# Nanobody swaps against elongation factor 1-beta

The target is archaeal elongation factor 1-beta.

Target sequence: MGQIVAAYDLMPESTEVNLEAVVKKIRGIVPKGVQVLDHKILPVAFGLKKINIGFSINDENETAGSDLENALSSLPGIENIECVSSTLL

Starting nanobody, numbered sequentially along the chain: EVQLVESGGGVVQPGGSLRLSCAASGFTFSTWSLYWYRQAAGIERELIASIKSDGTTDYVDSVKGRFTISRDNSENTMYLQMNSLRAEDTGLYYCASSDGGDPDSDKIRFYWGQGTLVTVSS

Predicted starting complex, target first:
């Protein structure tokens, strides 16, 4: 029983993807038990940027984390997602 | 070292008010996002209010209109003004912060306080 704070890197498929628009869409697709915390738009290489975004995840459901990853993987314009930190509260 | 210390919790009657404080140190307060979480007995800790470095606030529906989050960058302190308190507001209140507004950071990091207890009972 606990709450997880996790951060994900979301890699866009191209430099043409509007990353702030993607972040806005995330707020509408997060599953039950997940709240959006904060985000950064960070440079990666060759003009490409990524989204680094934090979530608070209610772990009692045991499926909230996988539902979140499925939702993030389905975002238009996002090529790859990676959990880069995870802390159990 | 990042430190967040909550204070201002106590016992209050329904309909009453409390103001919580979160004293912060160890980071550039003005550029960071700040949060209040609460945890009632037997349930998970939940985010209830946030305030970004640009002053943008957000609230969950259950506290909207009754609670106000604010920050005083000159005092490195975040506040939660809680009005029209109800029994269901009873719980442990935590402040938290993230470095989302810090341009020198290479990723978001989150930090947590120890909590301050609020009891709403008649």
């Amino acid at each position: 029983m606990g709450q997880i704070v996790a951060a994900y890197d979301l890699m866009p498929e191209s430099t043409e993807v509007n990353l702030e628009a993607v972040v806005k869409k995330i707020r509408g697709i997060v599953p039950k038990g997940v709240q959006v915390l904060d985000h950064k738009i960070l440079p990666v290489a060759f003009g490409l940027k990524k989204i680094n975004i934090g979530f608070s995840i209610n772990d009692e459901n045991e499926t909230a984390g996988s539902d979140l990853e499925n939702a993030l993987s389905s975002l238009p314009g996002i090529e790859n997602i990676e959990c880069v930190s995870s802390t159990l509260l | 070292e990042v430190q967040l210390v909550e204070s201002g919790g106590g016992v209050v009657q329904p309909g009453g008010s409390l103001r919580l404080s979160c004293a912060a140190s160890g980071f550039t307060f003005s550029t960071w996002s700040l949060y209040w979480y609460r945890q009632a007995a037997g349930i998970e800790r939940e985010l209830i209010a946030s305030i970004k470095s640009d002053g943008t606030t957000d609230y969950v529906d259950s506290v909207k209109g009754r609670f106000t989050i604010s920050r005083d960058n000159s005092e490195n302190t975040m506040y939660l003004q809680m009005n029209s308190l109800r029994a269901e507001d009873t719980g442990l209140y935590y402040c938290a912060s993230s470095d989302g507004g810090d341009p020198d950071s290479d990723k978001i990091r989150f930090y947590w306080g120890q909590g301050t207890l609020v009891t709403v009972s008649s």

Every structure and binding outcome here is a computed prediction rather than a measurement.

## The CDR loops

Trial 1. The starting design, our template, has no reliable docking, so binder S33 in CDR1 has no assignable contacts. Does S33P do anything to binding at all?

Prediction: Yes, it weakens it. Docking remains unresolved, so contacts cannot say why.

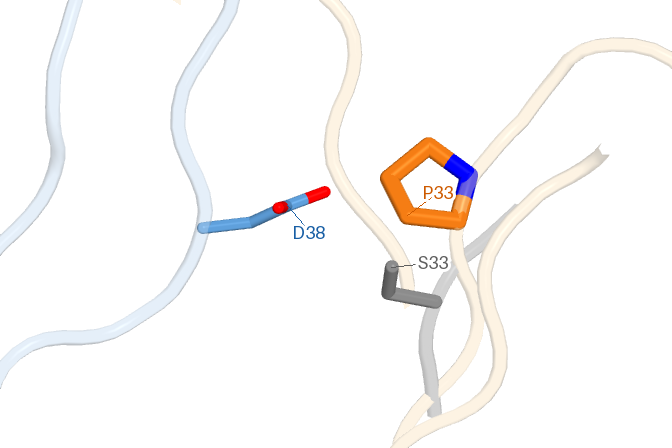
S33P beside target D38, with the old side chain gray, the new one orange and target residues blue. In every panel, a dashed line is a polar contact in that particular model; the text counts only contacts that most of the models share.

Trial 2. Binder K107 in CDR3 likewise has no defined partners. If we introduce K107E, should we expect improvement?

Prediction: Yes, and this becomes the template. E107 forms a salt bridge with target K50, which may help settle this pose despite the like charge of nearby target D9.

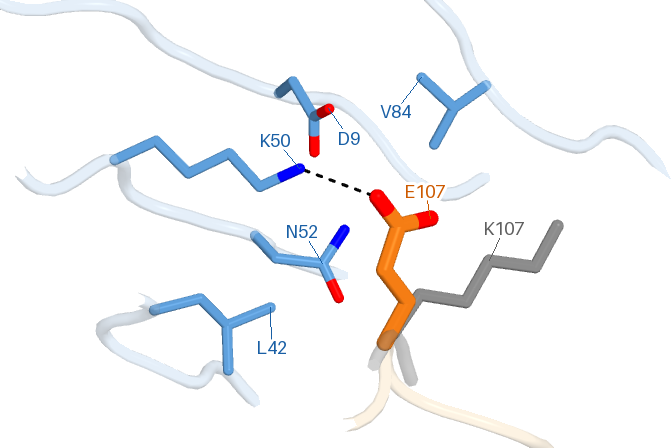
K107E with target D9, K50 and N52.

Trial 3. Binder D58 in CDR2 and D99 in CDR3 form salt bridges with target R27 and K40, respectively. Is D58H+D99E harmful or helpful?

Prediction: Very harmful, apparently. Docking becomes uncertain. Losing one acid and lengthening the other could disturb either bridge.

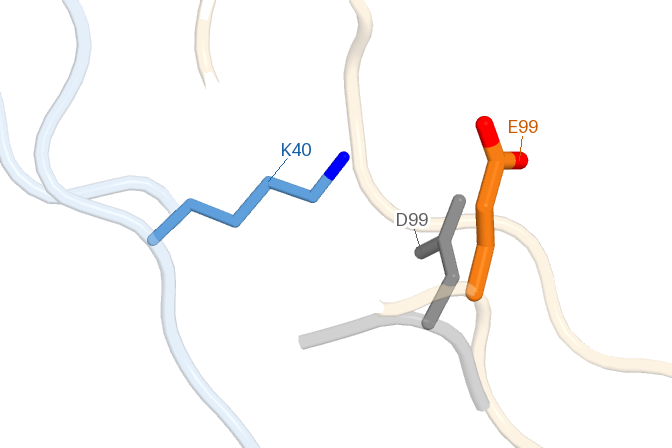
D99E beside target K40.

## CDR3 and the target's strands

Trial 4. Binder D99 pairs with target K40. How would you rate D99N: helps, hurts, or neutral?

Prediction: It helps, and joins the template. A backbone hydrogen bond to target K40 replaces the salt bridge. Binder D102 gains one too, and binder S98 settles against target D38. A neutral residue of similar size may let the loop sit closer to that acid.

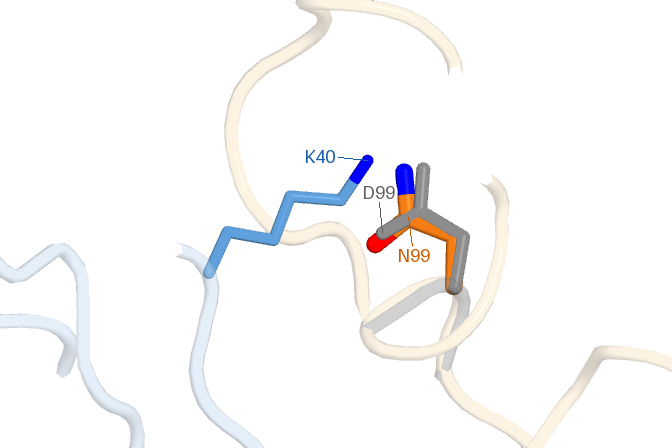
D99N beside target K40.

Trial 5. Binder I108 nestles among target D38, H39, K40, N52 and I53, with a backbone hydrogen bond to N52. What does I108Q do to complex formation?

Prediction: It is strongly disfavoured. No dependable pose emerges, probably because a polar amide is costly to bury where a hydrocarbon fits.

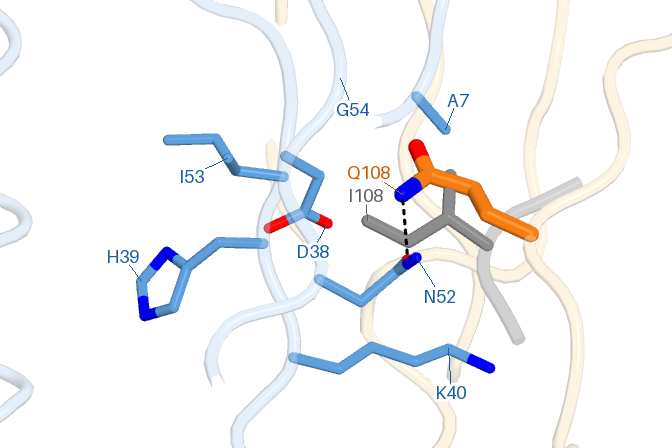
I108Q among target D38, H39, K40, N52 and I53.

Trial 6. Binder E107 now only grazes target L42 and N52, while binder I108 fills its niche. Does E107K+I108L change binding?

Prediction: Yes, it strengthens it, and both swaps enter the template. K107 brushes target K40, L42 and N52, and L108 keeps isoleucine's contacts except target H39. Binder G100 gains a backbone hydrogen bond to target K40, while binder S33 loses its bond to target D38. Leucine's shape may seat the loop better, but neither swap can be credited alone.

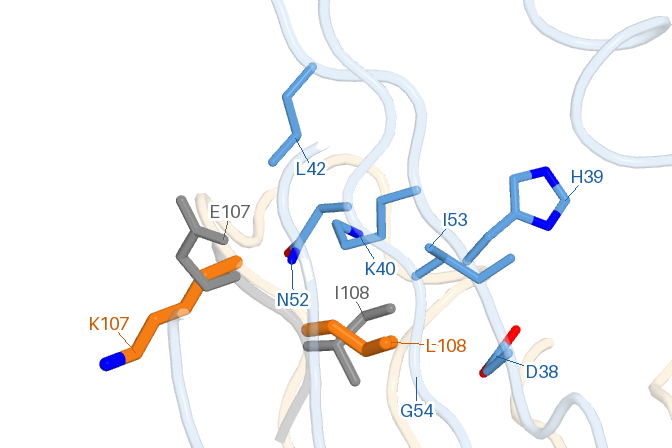
E107K+I108L with target D38, K40, L42 and N52.

Trial 7. Binder L108 lies between target D38 and N52, and binder F110 rests on target V5 and L37. Should we expect L108H+F110V to improve the binder?

Prediction: No, expect a steep decline. The binder has no clear placement. Added polarity at 108, lost bulk at 110, or both could undermine hydrophobic packing.

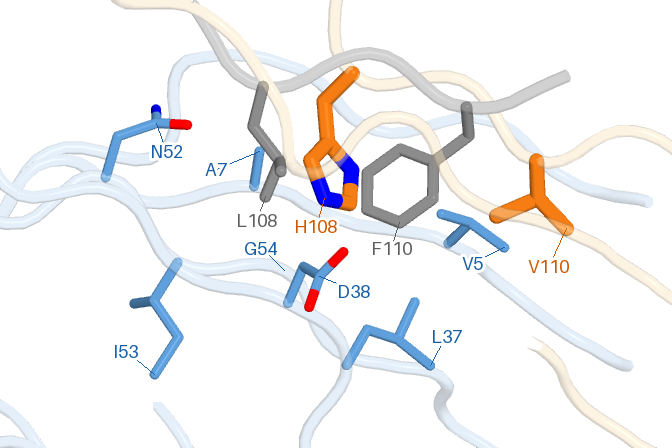
L108H+F110V with target V5, L37, D38 and N52.

Trial 8. Binder S98 presses against and hydrogen-bonds to target D38, while binder F110 covers target V5 and L37. Is S98R+F110W harmful or helpful?

Prediction: Very harmful, apparently. The docking can no longer be trusted. Both side chains grow, so crowding at either site is plausible.

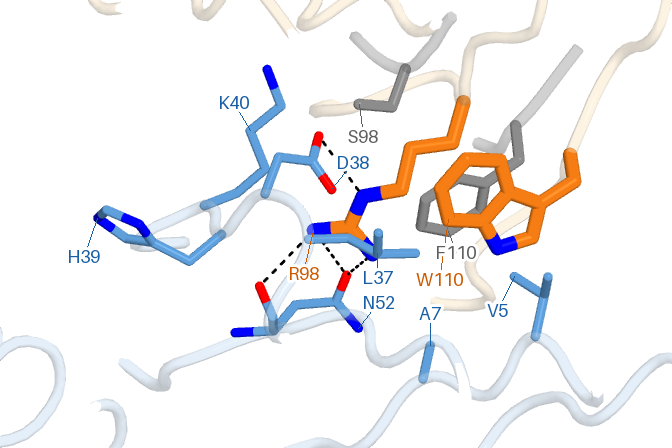
S98R+F110W with target V5, L37 and D38.

Trial 9. Binder G100 makes backbone hydrogen bonds to target D38 and K40, which binder L108 also touches. Does G100E+L108A help, hurt, or do neither?

Prediction: It hurts badly, leaving the pose undetermined. Glutamate may repel target D38 or strain the loop, and alanine may leave leucine's niche underfilled.

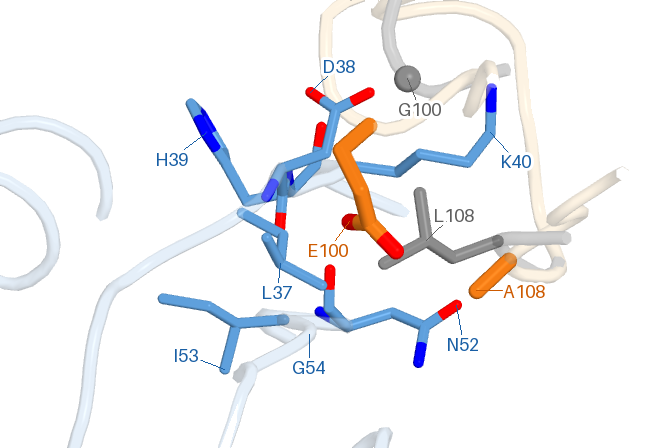
G100E+L108A laid onto the template's pose, with target D38, K40 and N52.

Trial 10. Binder S105 only skims target K40 and L42. How does S105W affect complex formation?

Prediction: It is strongly disfavoured, with no convincing docking. Serine's light contacts do not explain this, though a broad, rigid ring may be hard to accommodate.

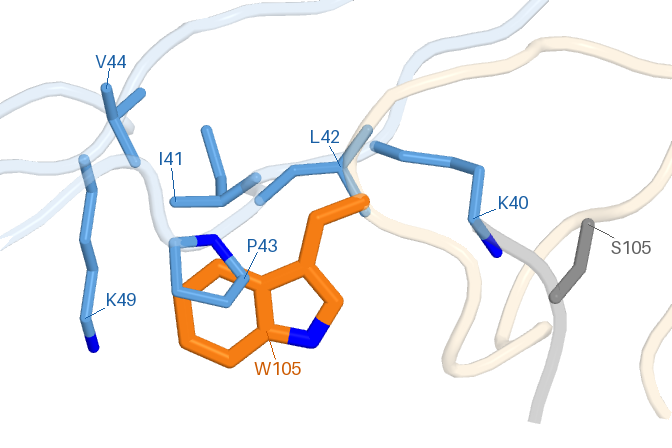
S105W overlaid on the template's pose, with target K40, L42 and P43.

Trial 11. Binder N99 and G100 both make backbone hydrogen bonds to target K40, and G100 also to target D38. Does N99R+G100S do anything to binding?

Prediction: Yes, it greatly weakens it. No pose is dependable. Arginine may be repelled by target K40, or serine may resist a backbone shape that glycine adopts easily.

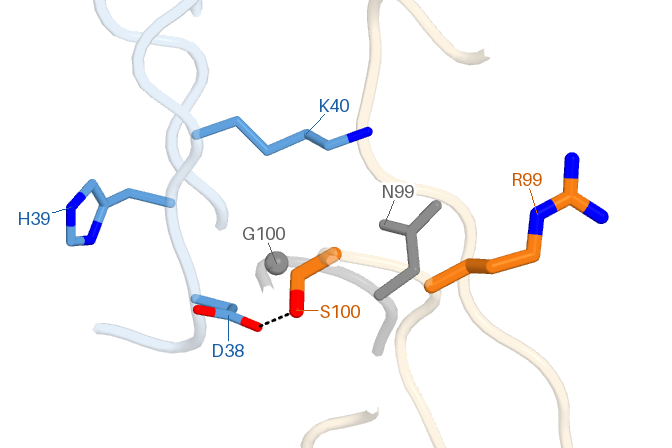
N99R+G100S with target D38, H39 and K40.

Trial 12. Return to binder S105, lightly touching target K40 and L42. If we introduce S105R, should the binder improve?

Prediction: No, expect no meaningful change, and the template keeps serine. R105 leans on target P43 without evident benefit. Its flexible chain may find room where tryptophan cannot.

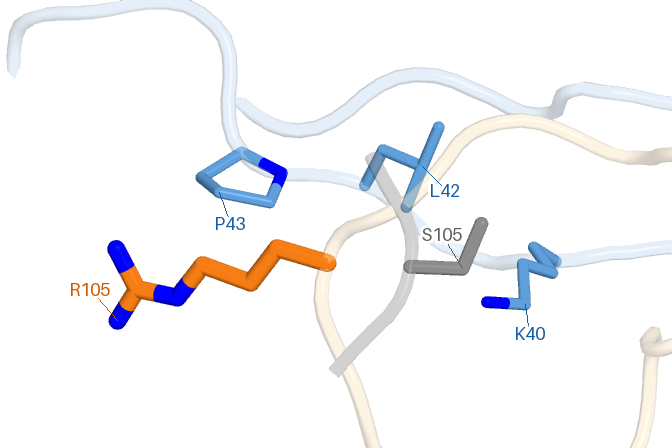
S105R with target K40, L42 and P43.

Trial 13. Binder S98 and G100 both hydrogen-bond to target D38, and G100 also to target K40. Is S98H+G100Q harmful or helpful?

Prediction: Very harmful, apparently. The complex loses its defined arrangement. One or both positions probably must stay small for the loop to approach the strand.

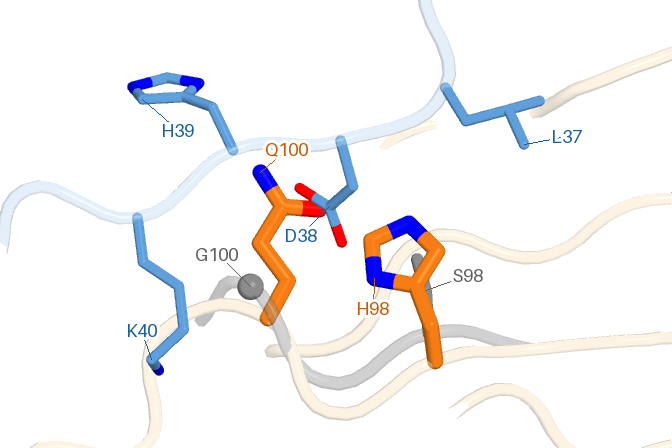
S98H+G100Q laid onto the template's pose, with target D38 and K40.

## The loops around target L37 to K40

Trial 14. Binder Y35 in CDR1 lies against target L37 and hydrogen-bonds to its backbone. How would you rate Y35T?

Prediction: It hurts badly. T35 holds no steady contact, presumably being too short. Binder F110 picks up target D38, but binder Y37 loses target S56 and L89, and binder E44 loses target G2. Tyrosine may therefore help position the framework too.

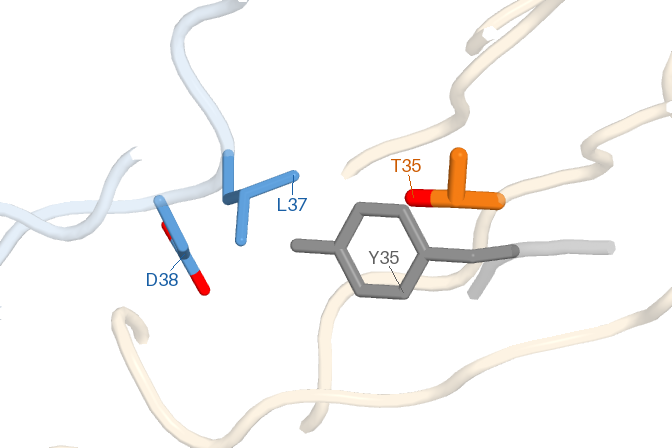
Y35T with target L37 and D38.

Trial 15. Binder G100 bonds through its backbone to target D38 and K40. What does G100H alone do to complex formation?

Prediction: It is strongly disfavoured, and docking is unresolved. This single swap suggests that glycine's tiny size or backbone freedom matters in itself.

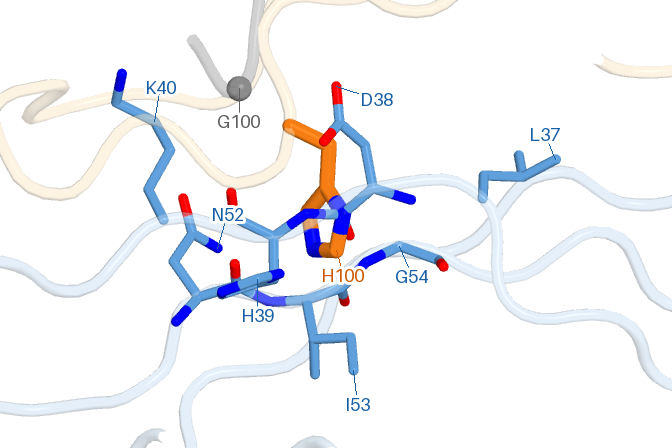
G100H overlaid on the template's pose, with target D38, H39 and K40.

Trial 16. Binder N99 has a backbone hydrogen bond to target K40. Does N99Q affect binding at all?

Prediction: Yes, it greatly weakens it. That bond survives, and binder S33 gains one to target D38. However, binder Y35 loses its bond to target L37, and binder L47 comes away from target S56. One extra methylene may shift the wider interface.

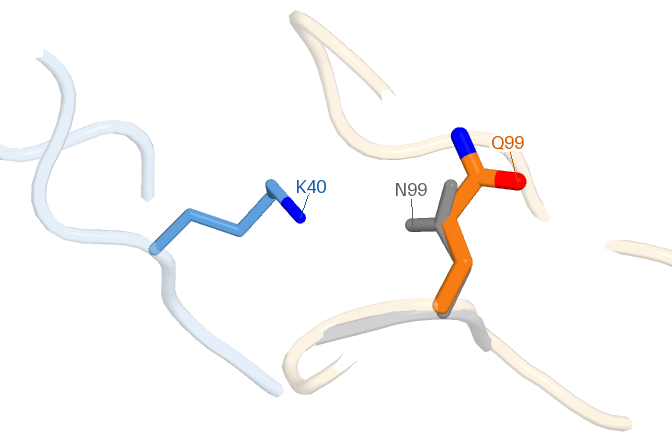
N99Q beside target K40.

## The periphery and the hydrophobic patch

Trial 17. Binder T56 in CDR2 has no lasting contact with the target. Should we expect improvement from T56S?

Prediction: No, expect little change, and the template keeps threonine. Serine finds no steady partner either, so the missing methyl group probably matters little.

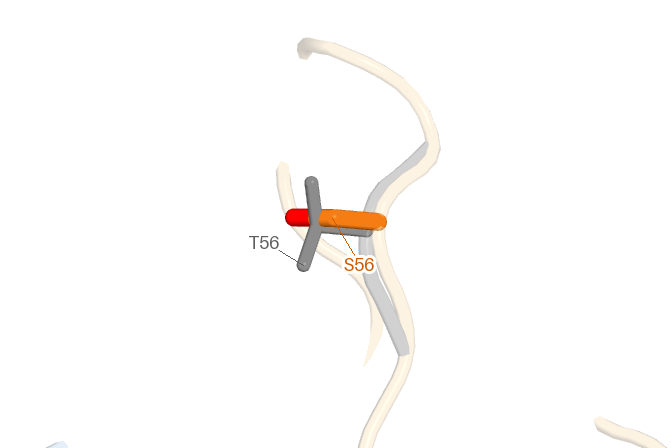
T56S, with no target residue close enough to draw.

Trial 18. Binder F110 sits on target V5 and L37. Is F110Y harmful or helpful?

Prediction: Very harmful, apparently. Y110 touches the same residues, so the contacts do not explain the loss. Burying a hydroxyl against this nonpolar patch may be costly.

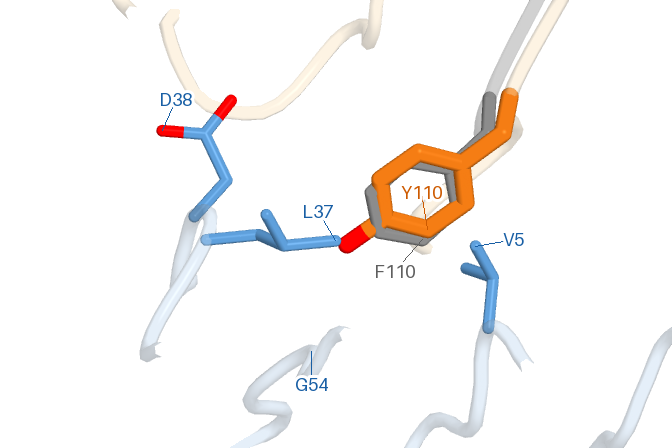
F110Y with target V5, L37, D38 and G54.

Trial 19. Binder S33 makes only glancing contact with target D38. Does S33N help, hurt, or do neither?

Prediction: It hurts badly. N33 hydrogen-bonds to target D38, but binder L47 loses target S56 and binder G100 loses its backbone bond to target K40. The new bond may come at the expense of the overall fit.

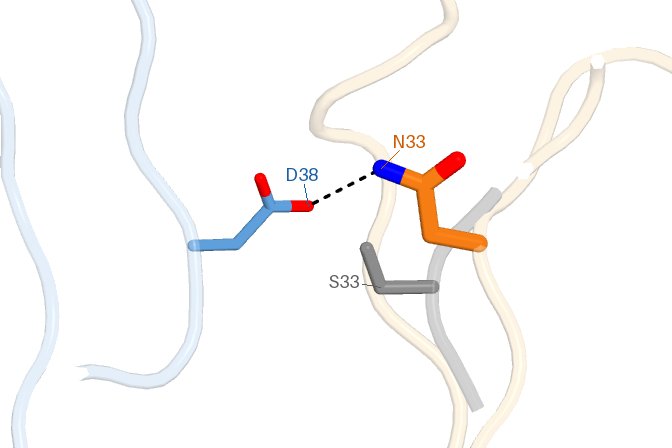
S33N beside target D38.

## The whole interface

The best design is the template from trial 6, predicted to bind far better than the start. It carries D99N+I108L, with position 107 back to lysine.

Final sequence: EVQLVESGGGVVQPGGSLRLSCAASGFTFSTWSLYWYRQAAGIERELIASIKSDGTTDYVDSVKGRFTISRDNSENTMYLQMNSLRAEDTGLYYCASSNGGDPDSDKLRFYWGQGTLVTVSS

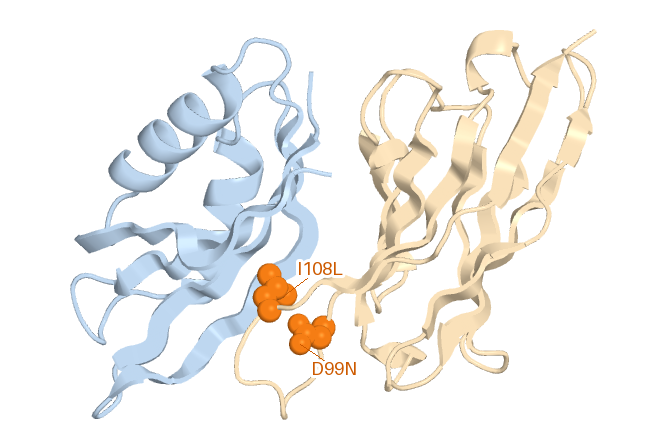
The final complex, with the target pale blue, the binder pale orange and side chains that differ from the start as orange spheres.

What does this target want? The predictions favour a CDR3 lying close along target D38 to K40. Small binder S98 hydrogen-bonds to target D38, while binder N99, G100 and D102 make backbone bonds to target K40. A short, neutral amide suits 99, and glycine suits 100.

They also favour nonpolar packing, with leucine or isoleucine at binder 108 and phenylalanine at 110 over target V5 and L37. Binder 35 appears to need tyrosine's reach to target L37. Framework residues Y37, E44, R45, L47 and W112 complete the binder's modelled interface, though no swap tests them.

Binder 56 tolerates serine and 105 tolerates arginine, without predicted gain. The predictions argue against enlarging binder 98 to 100, adding polarity at 108 or 110, shortening 35, placing tryptophan at 105, or putting proline or asparagine at 33. A new hydrogen bond seems worthwhile only if the surrounding fit survives.